Q: The target is a thioesterase domain-containing protein from Sphingomonadales, and the binder is an 89-residue minibinder.

Target: MADVSQPAQRREHPDYPGWIDAAFGEAEHYNRAVIGTLLIRRDSPQVARLRMIPEERHKNQYGVVHGGAILGLIDIAGFAGATELTDGAFPGGVTIELTNHFVGSADPEQPLDATVEVIRETGKMVFVRGTVEQDGAILGSWSSILRKVSAR

Starting design: GLSPKQEALLEFLEELSDEEFDAVVANYDIFAEAMKDDDEDDEVIAAILYKKYLLDTKGMSPEDAKKVMKKLIESGDVTKEGKKEIAKQ

Predicted complex (target, then binder):
Amino acid sequence: MADVSQPAQRREHPDYPGWIDAAFGEAEHYNRAVIGTLLIRRDSPQVARLRMIPEERHKNQYGVVHGGAILGLIDIAGFAGATELTDGAFPGGVTIELTNHFVGSADPEQPLDATVEVIRETGKMVFVRGTVEQDGAILGSWSSILRKVSAR
Amino acid sequence: GLSPKQEALLEFLEELSDEEFDAVVANYDIFAEAMKDDDEDDEVIAAILYKKYLLDTKGMSPEDAKKVMKKLIESGDVTKEGKKEIAKQ
Repeated sequence: MADVSQPAQRREHPDYPGWIDAAFGEAEHYNRAVIGTLLIRRDSPQVARLRMIPEERHKNQYGVVHGGAILGLIDIAGFAGATELTDGAFPGGVTIELTNHFVGSADPEQPLDATVEVIRETGKMVFVRGTVEQDGAILGSWSSILRKVSAR
Repeated sequence: GLSPKQEALLEFLEELSDEEFDAVVANYDIFAEAMKDDDEDDEVIAAILYKKYLLDTKGMSPEDAKKVMKKLIESGDVTKEGKKEIAKQ
């Protein structure tokens, strides 16, 4: 998150005490229009947690959260987590590589989390890693490699 | 001994998962092009490739591969040796 050109949007979410609104962008853009509610908090100095609230549109034909929605959550978690864990120093980036190992189905009636940890930041790369979780259960193990954009 | 930056690289190589190693190795051309104008990224990519070579091609134990990587990082040779190995493949 930049200073002047990125308004301070790190305030507590009005409807979810303890969480910061992480749904960046315009109402019709992917994060808000497709994922919807997105929340972030820091679980420890090294781990952030991005939460979505699944809705009917996120279900697959079997009634569980669609794998594509999980990948969407993970992709956002890489960027939002890198920003959170670097206290805004991460300038943004694009995903070069993203992998998730799907090991359990996600219940659309419960919040769905992606944890994120920054493993290493290099000149242009950020390596991030985490889990997909619900109510203490691990539903996926993911990693991603981001390429940083140039700072303005 | 190793500088703090060199220690961090060695620790990073020990923390990478098999999936992360495989992603960079299998997609070397994409990563190399994306990162080509940064000496640190060049070194990181080369180190990943060379450690994978030691483990898979030379059949080294993780402990022995770490010892080799430590020496190469300390001497500044890891980028050169990694690129030599890339050229063979």

How does this design sit?

A: The complexes are models, so every structure and binding outcome is a prediction, not a measurement. The binder's first three helices lie against the target's strands and its loop from Thr122 to Lys124. Binder Phe12 and Leu16 cover target Phe127, binder Phe31 and Met35 meet target Met125, and binder Asp41 hydrogen-bonds to the loop. This design is the first incumbent, the standard a variant must beat.

Q: What does Leu16Val+Asp41Glu do? Binder Leu16, in a loop, touches target Phe127, while Asp41, in helix 3, hydrogen-bonds to target Thr122 and the backbone of Gly123 and Lys124.

A: Predicted binding is reduced, and neither mutation is kept. The variant has no reliable placement. A longer acid may overshoot the loop's hydrogen-bonding groups, but the smaller valine could also be responsible.

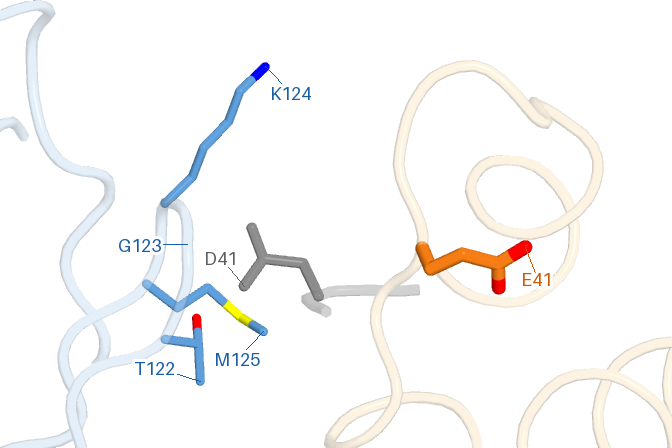
Asp41Glu overlaid on the earlier pose near target Thr122, Gly123 and Lys124, with the old side chain gray, the new one orange and target residues blue. Here and below, any dashes link polar atoms that lie close in one sampled model; the text goes by what most predictions agree on, which may be fewer bonds.

Q: Binder Ala8, in helix 1, makes a backbone hydrogen bond to target Arg120. How does Ala8Phe fare?

A: It ranks worse, so alanine stays. The binder's position becomes uncertain; possibly a ring is too bulky where the helix runs so close to the target.

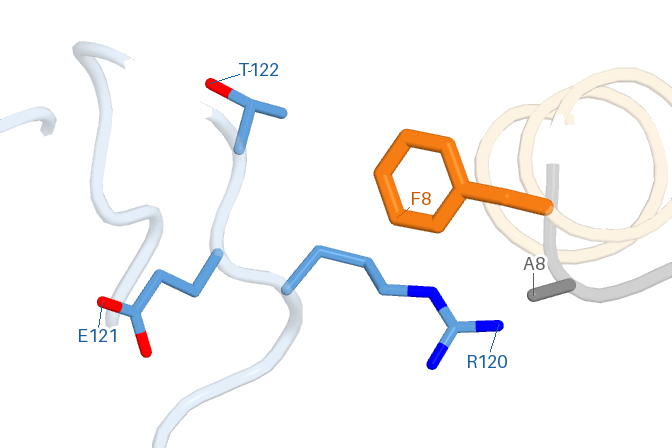
Ala8Phe beside target Arg120, Glu121 and Thr122.

Q: And Glu20Gln+Lys83Gln? Binder Glu20, in helix 2, forms a salt bridge with target Arg129, and Lys83, in helix 5, has no lasting target contact.

A: Predicted binding is improved, and this variant becomes the incumbent. Gln20 trades the salt bridge for hydrogen bonds to the backbone of target Val128 and Ser144, and lies against Phe127, Ser143 and Ile145. Binder Ser17 and Lys36 also gain hydrogen bonds, to target Ser143 and Lys124 respectively. An amide can donate as well as accept hydrogen bonds, which probably suits this site, though this pair alone cannot assign the credit.

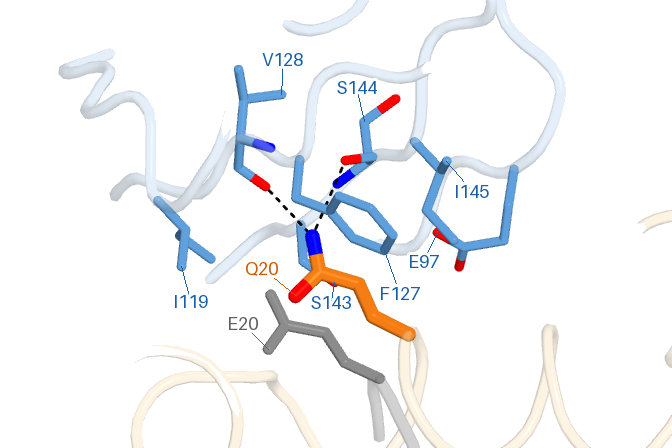
Glu20Gln among target Phe127, Val128, Ser143, Ser144 and Ile145.

Q: Glu19Gln+Met35Asn alters helix 2. Binder Glu19 touches target Thr99 and hydrogen-bonds to His101; binder Met35 rests on target Lys124, Met125 and Arg147. What happens?

A: The modelled interaction gets weaker, and the incumbent stands. No dependable pose emerges. Short, polar asparagine may fail to replace methionine's nonpolar packing, although the lost charge at position 19 could matter too.

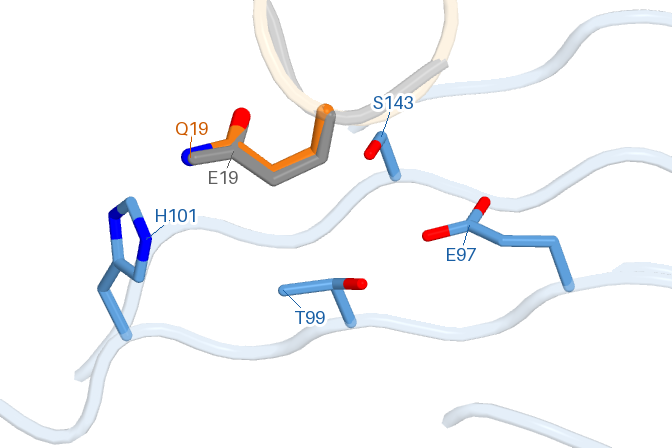
Glu19Gln near target Glu97, Thr99 and His101.

Q: Binder Phe31, in helix 2, sits on target Ile96, Met125 and Ile145. What about Phe31Tyr?

A: Predicted binding is essentially unchanged, so the incumbent keeps phenylalanine. Tyrosine touches the same residues, suggesting that the ring does the work and the hydroxyl adds little.

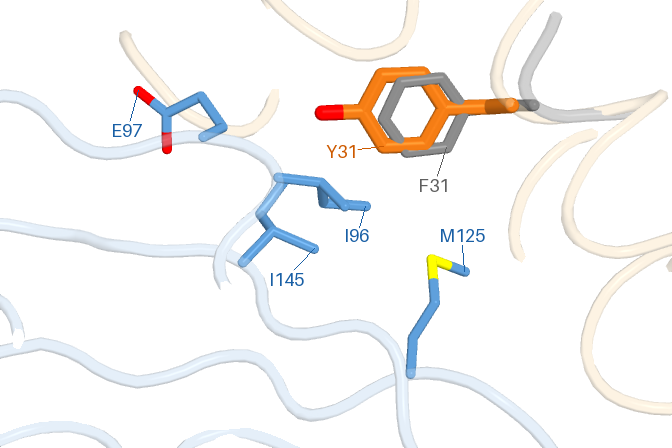
Phe31Tyr with target Ile96, Met125 and Ile145.

Q: In helix 1, binder Leu9 grazes target Arg120, and binder Glu15 makes a backbone hydrogen bond to target Arg129. How does Leu9Phe+Glu15Thr compare?

A: It ranks far worse and is dropped. The pose is too uncertain for contacts to explain why. Threonine's branched side chain may destabilize the helix, or phenylalanine may crowd its neighbors.

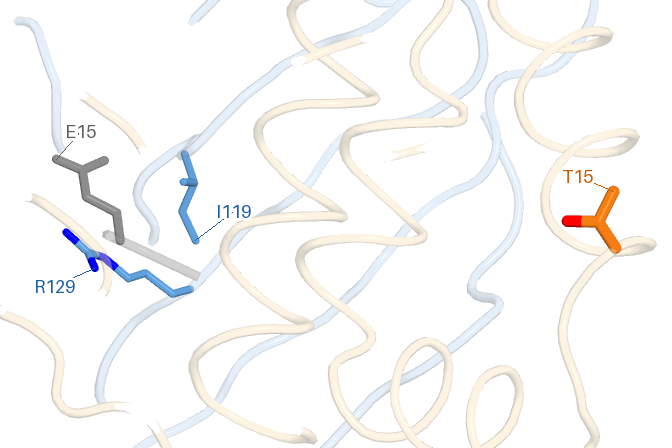
Glu15Thr overlaid on the earlier pose, near target Ile119 and Arg129.

Q: What comes of Phe12Tyr+Val24Leu? Binder Phe12, in helix 1, lies against target Ile119, Arg120 and Phe127, while binder Val24, in helix 2, only just reaches target Phe127 and Ile145.

A: The pair is predicted to be very damaging and is not retained. The binder cannot be placed with confidence. Burying a hydroxyl in this largely nonpolar patch could be costly, or leucine's shape might fit poorly; the effects are not separated.

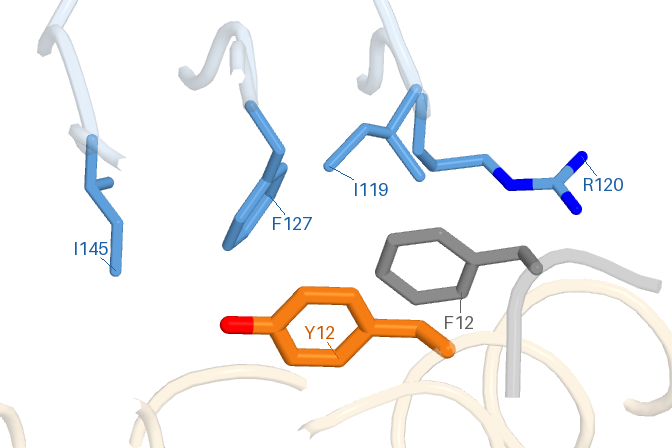
Phe12Tyr beside target Ile119, Arg120 and Phe127.

Q: Leu16Ile changes only the binder loop residue that touches target Phe127. What is the prediction?

A: It is predicted to strengthen binding and joins the incumbent. Ile16 still touches Phe127, while a hydrogen bond to the backbone of target Gly123 passes from binder Asp41 to Glu40. The contacts do not clearly explain the gain. Isoleucine may simply fit better while preserving leucine's bulk, which the earlier valine does not.

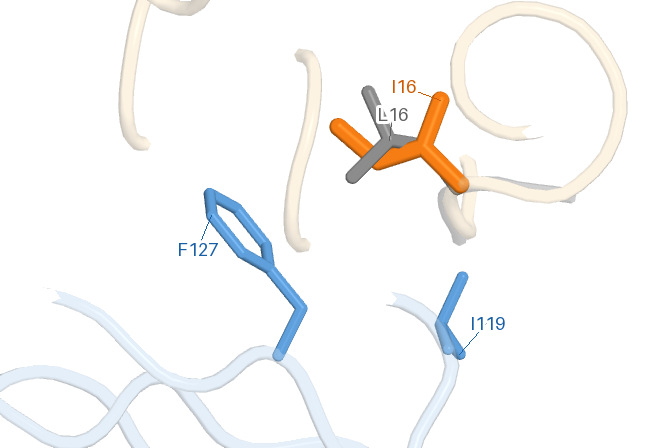
Leu16Ile next to target Ile119 and Phe127.

Q: What about Glu15Asp+Glu40Arg? Binder Glu15 has its backbone bond to target Arg129. Binder Glu40, in helix 3, forms a salt bridge with target Arg120 and also contacts Thr122 and Gly123.

A: This is predicted to weaken binding, so both glutamates remain. Asp15 preserves the backbone bond, but Arg40 merely brushes Gly123. Replacing an attraction to Arg120 with a like charge is a plausible cause, though aspartate may contribute.

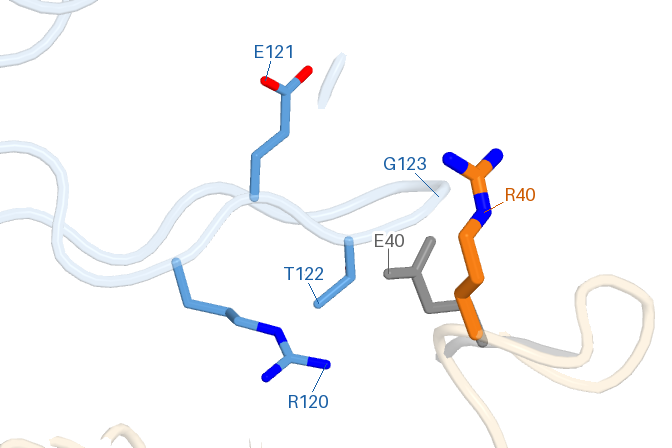
Glu40Arg near target Arg120, Thr122 and Gly123.

Q: Binder Asp41 now hydrogen-bonds to target Thr122 and the backbone of Lys124, and touches Gly123 and Met125. What does Asp41Ile do?

A: Predicted binding is greatly reduced, and aspartate stays. There is no trustworthy pose, but isoleucine's side chain cannot make those hydrogen bonds. The loop probably favors a short acceptor, which also fits the earlier variant carrying glutamate here.

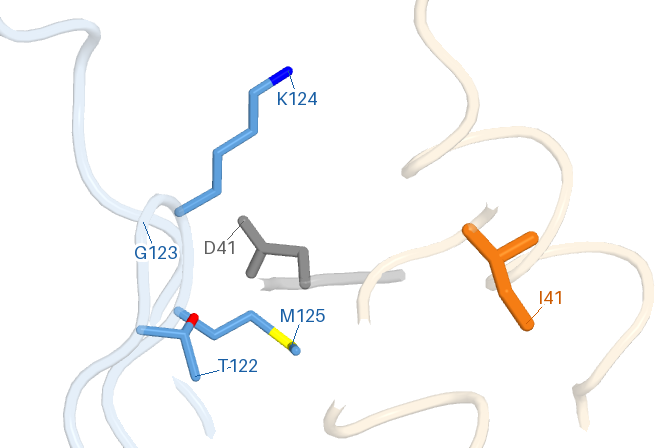
Asp41Ile overlaid on the earlier pose, by target Thr122, Gly123, Lys124 and Met125.

Q: And Glu15Lys+Asp18Pro? Binder Glu15 bonds through its backbone to target Arg129, and binder Asp18, at the start of helix 2, has no persistent target contact.

A: The modelled interaction gets stronger, and both mutations enter the incumbent. Lys15 keeps the backbone bond and adds packing against target Ile119, while Pro18 makes no steady contact. Lysine's long hydrocarbon stem may cover Ile119, and proline may steady the helix's first turn. Either could account for the gain.

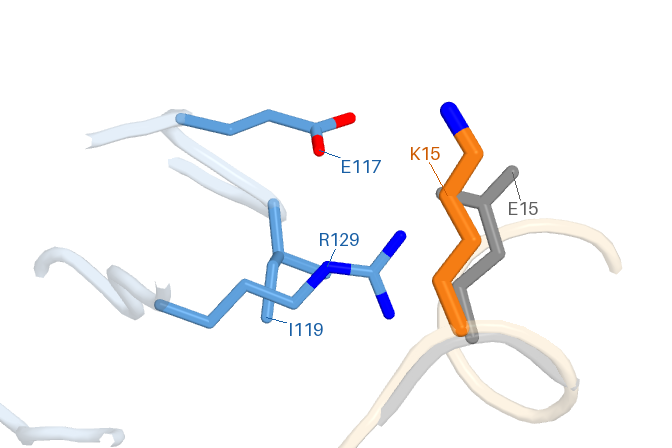
Glu15Lys with target Glu117, Ile119 and Arg129.

Q: Binder Phe12 covers target Ile119, Arg120 and Phe127, and binder Met35 meets target Lys124, Met125 and Arg147. How does Phe12Glu+Met35Thr rank?

A: Far worse, leaving the incumbent in place. The model finds no convincing arrangement. Two large nonpolar side chains give way to a charged one and a small polar one, probably undermining both patches, though their shares are unknown.

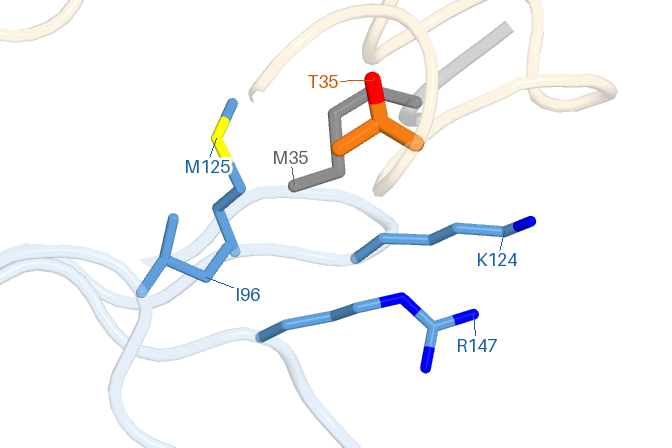
Met35Thr near target Lys124, Met125 and Arg147.

Q: What follows from Glu19Leu+Gln20His? Binder Glu19 contacts target Thr99 and His101, and binder Gln20 bonds to the backbone of target Val128 and Ser144.

A: The modelled interaction gets much weaker, and the pair is discarded. His20 retains those backbone bonds, and Leu19 touches target Thr99, His101, Trp142 and Ser143 but loses the hydrogen bond to His101. Binder Lys15, Ile16 and Ser17 each lose a contact, so the new side chains may be accommodated at the expense of that neighboring stretch.

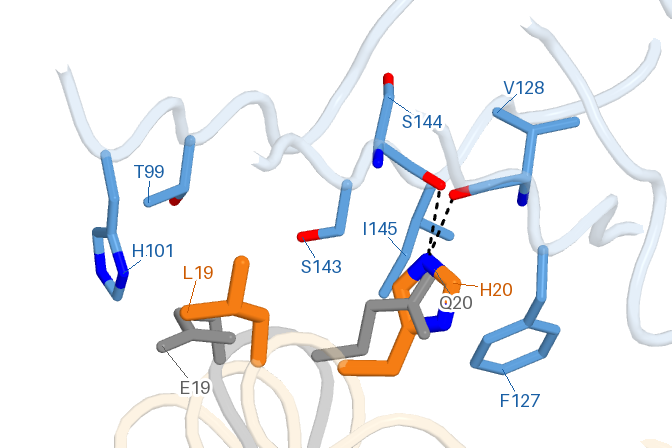
Glu19Leu+Gln20His among target Thr99, His101, Phe127, Val128 and Ser144.

Q: In helix 2, binder Val24 skims target Phe127 and Ile145, and binder Ala34 begins with a backbone hydrogen bond to target Arg147. What of Val24Ile+Ala34Glu?

A: The pair is predicted to be advantageous and is carried forward. Ile24 now rests against Phe127 and Ile145, whereas Glu34 only grazes target Lys124 and Arg147. Binder Asp41 loses its packing against target Met125. Isoleucine's extra carbon plausibly fills a gap, but an acid near two basic residues could help as well.

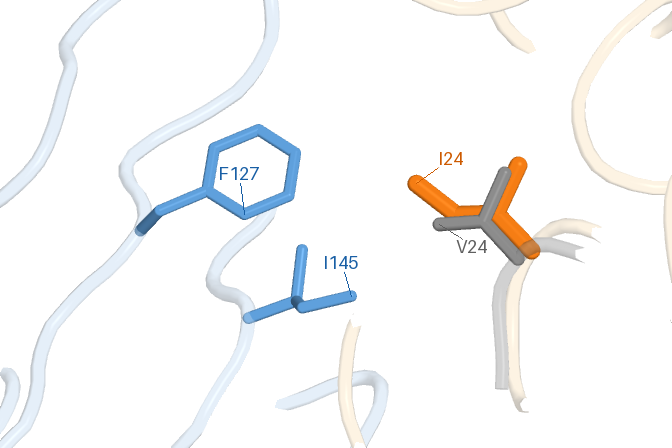
Val24Ile beside target Phe127 and Ile145.

Q: Val44Phe+Ile45Phe alters helix 3, where Val44 now touches target Thr122 and Phe127, and binder Ile45 lightly contacts target Met125. What happens?

A: Predicted binding is sharply reduced, so neither is adopted. Phe44 meets target Arg120 instead, and Phe45 has no stable contact. Binder Met35 loses its packing on target Lys124 and Arg147, as does binder Glu40 on target Thr122. Together the rings seem too large to fit without disturbing their neighbors.

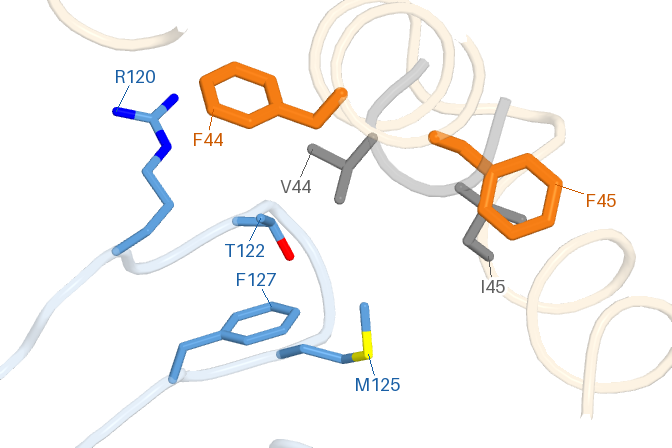
Val44Phe+Ile45Phe near target Arg120, Thr122, Met125 and Phe127.

Q: Binder Lys15 lies along target Ile119 and makes a backbone bond to Arg129. How does Lys15Trp fare?

A: It ranks far worse, and lysine stays. Trp15 touches target Ile119 and Ser143, but the Arg129 bond disappears and the binder shifts. Although binder Gln20 gains contacts, Ser17 loses its bond to target Ser143, and binder Glu19 its links to target Thr99 and His101. The bulky ring probably pushes the binder out of alignment.

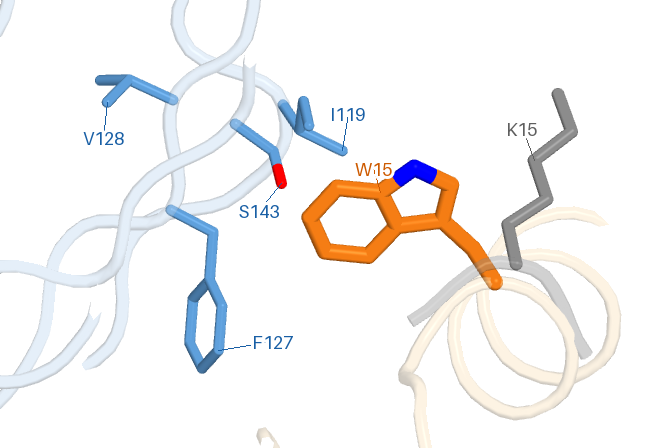
Lys15Trp, with the old binder overlaid on the new pose, near target Ile119, Phe127 and Ser143.

Q: Binder Gln20 touches target Phe127, Ser143 and Ile145 and bonds to the backbone of Val128 and Ser144. What does Gln20Glu do?

A: It is predicted to weaken binding greatly, so glutamine remains. Glu20 touches the same residues but loses the backbone hydrogen bonds, and binder Lys15 loses its bond to target Arg129. This single mutation isolates position 20. A carboxylate cannot donate hydrogen bonds and is costly to bury, which supports the amide as the likely source of the earlier gain.

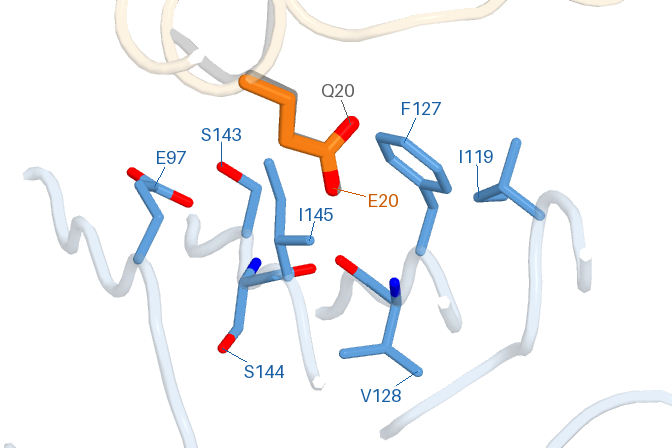
Gln20Glu among target Phe127, Val128, Ser143, Ser144 and Ile145.

Q: Which design is best overall?

A: The incumbent, carrying Glu15Lys+Leu16Ile+Asp18Pro+Glu20Gln+Val24Ile+Ala34Glu+Lys83Gln. It ranks far better than the start, and its interface is predicted with confidence.

Final design: GLSPKQEALLEFLEKISPEQFDAIVANYDIFAEEMKDDDEDDEVIAAILYKKYLLDTKGMSPEDAKKVMKKLIESGDVTKEGQKEIAKQ

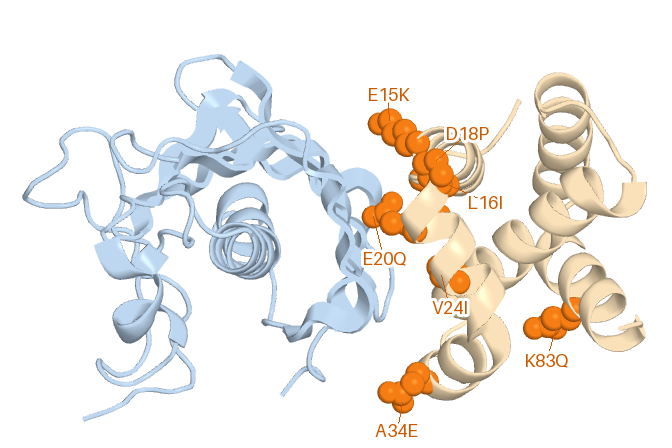
The whole final complex, with the target pale blue, the binder pale orange and side chains that differ from the start as orange spheres.

Q: What does this target want from a binder?

A: The predictions favor closely fitted nonpolar cover over its strands. Binder Phe12, Ile16, Ile24 and Val44 surround target Phe127, while Met35 and an aromatic ring at binder position 31 cover target Met125. Binder Lys15 reaches target Ile119 with a long, slender side chain.

They also favor precise polar contacts, most clearly a neutral amide at binder position 20 for the strand backbone and a short acid at 41 for the target loop. Binder Glu40 pairs with target Arg120, and binder Ser17 and Glu19 bond to target Ser143 and His101.

They disfavor an acid at 20, a nonpolar side chain at 41, and large rings at 8 or 15. With less certainty, because the mutations come in pairs, they also disfavor polar replacements at 12 and 35, a positive charge at 40, and rings at 44 and 45.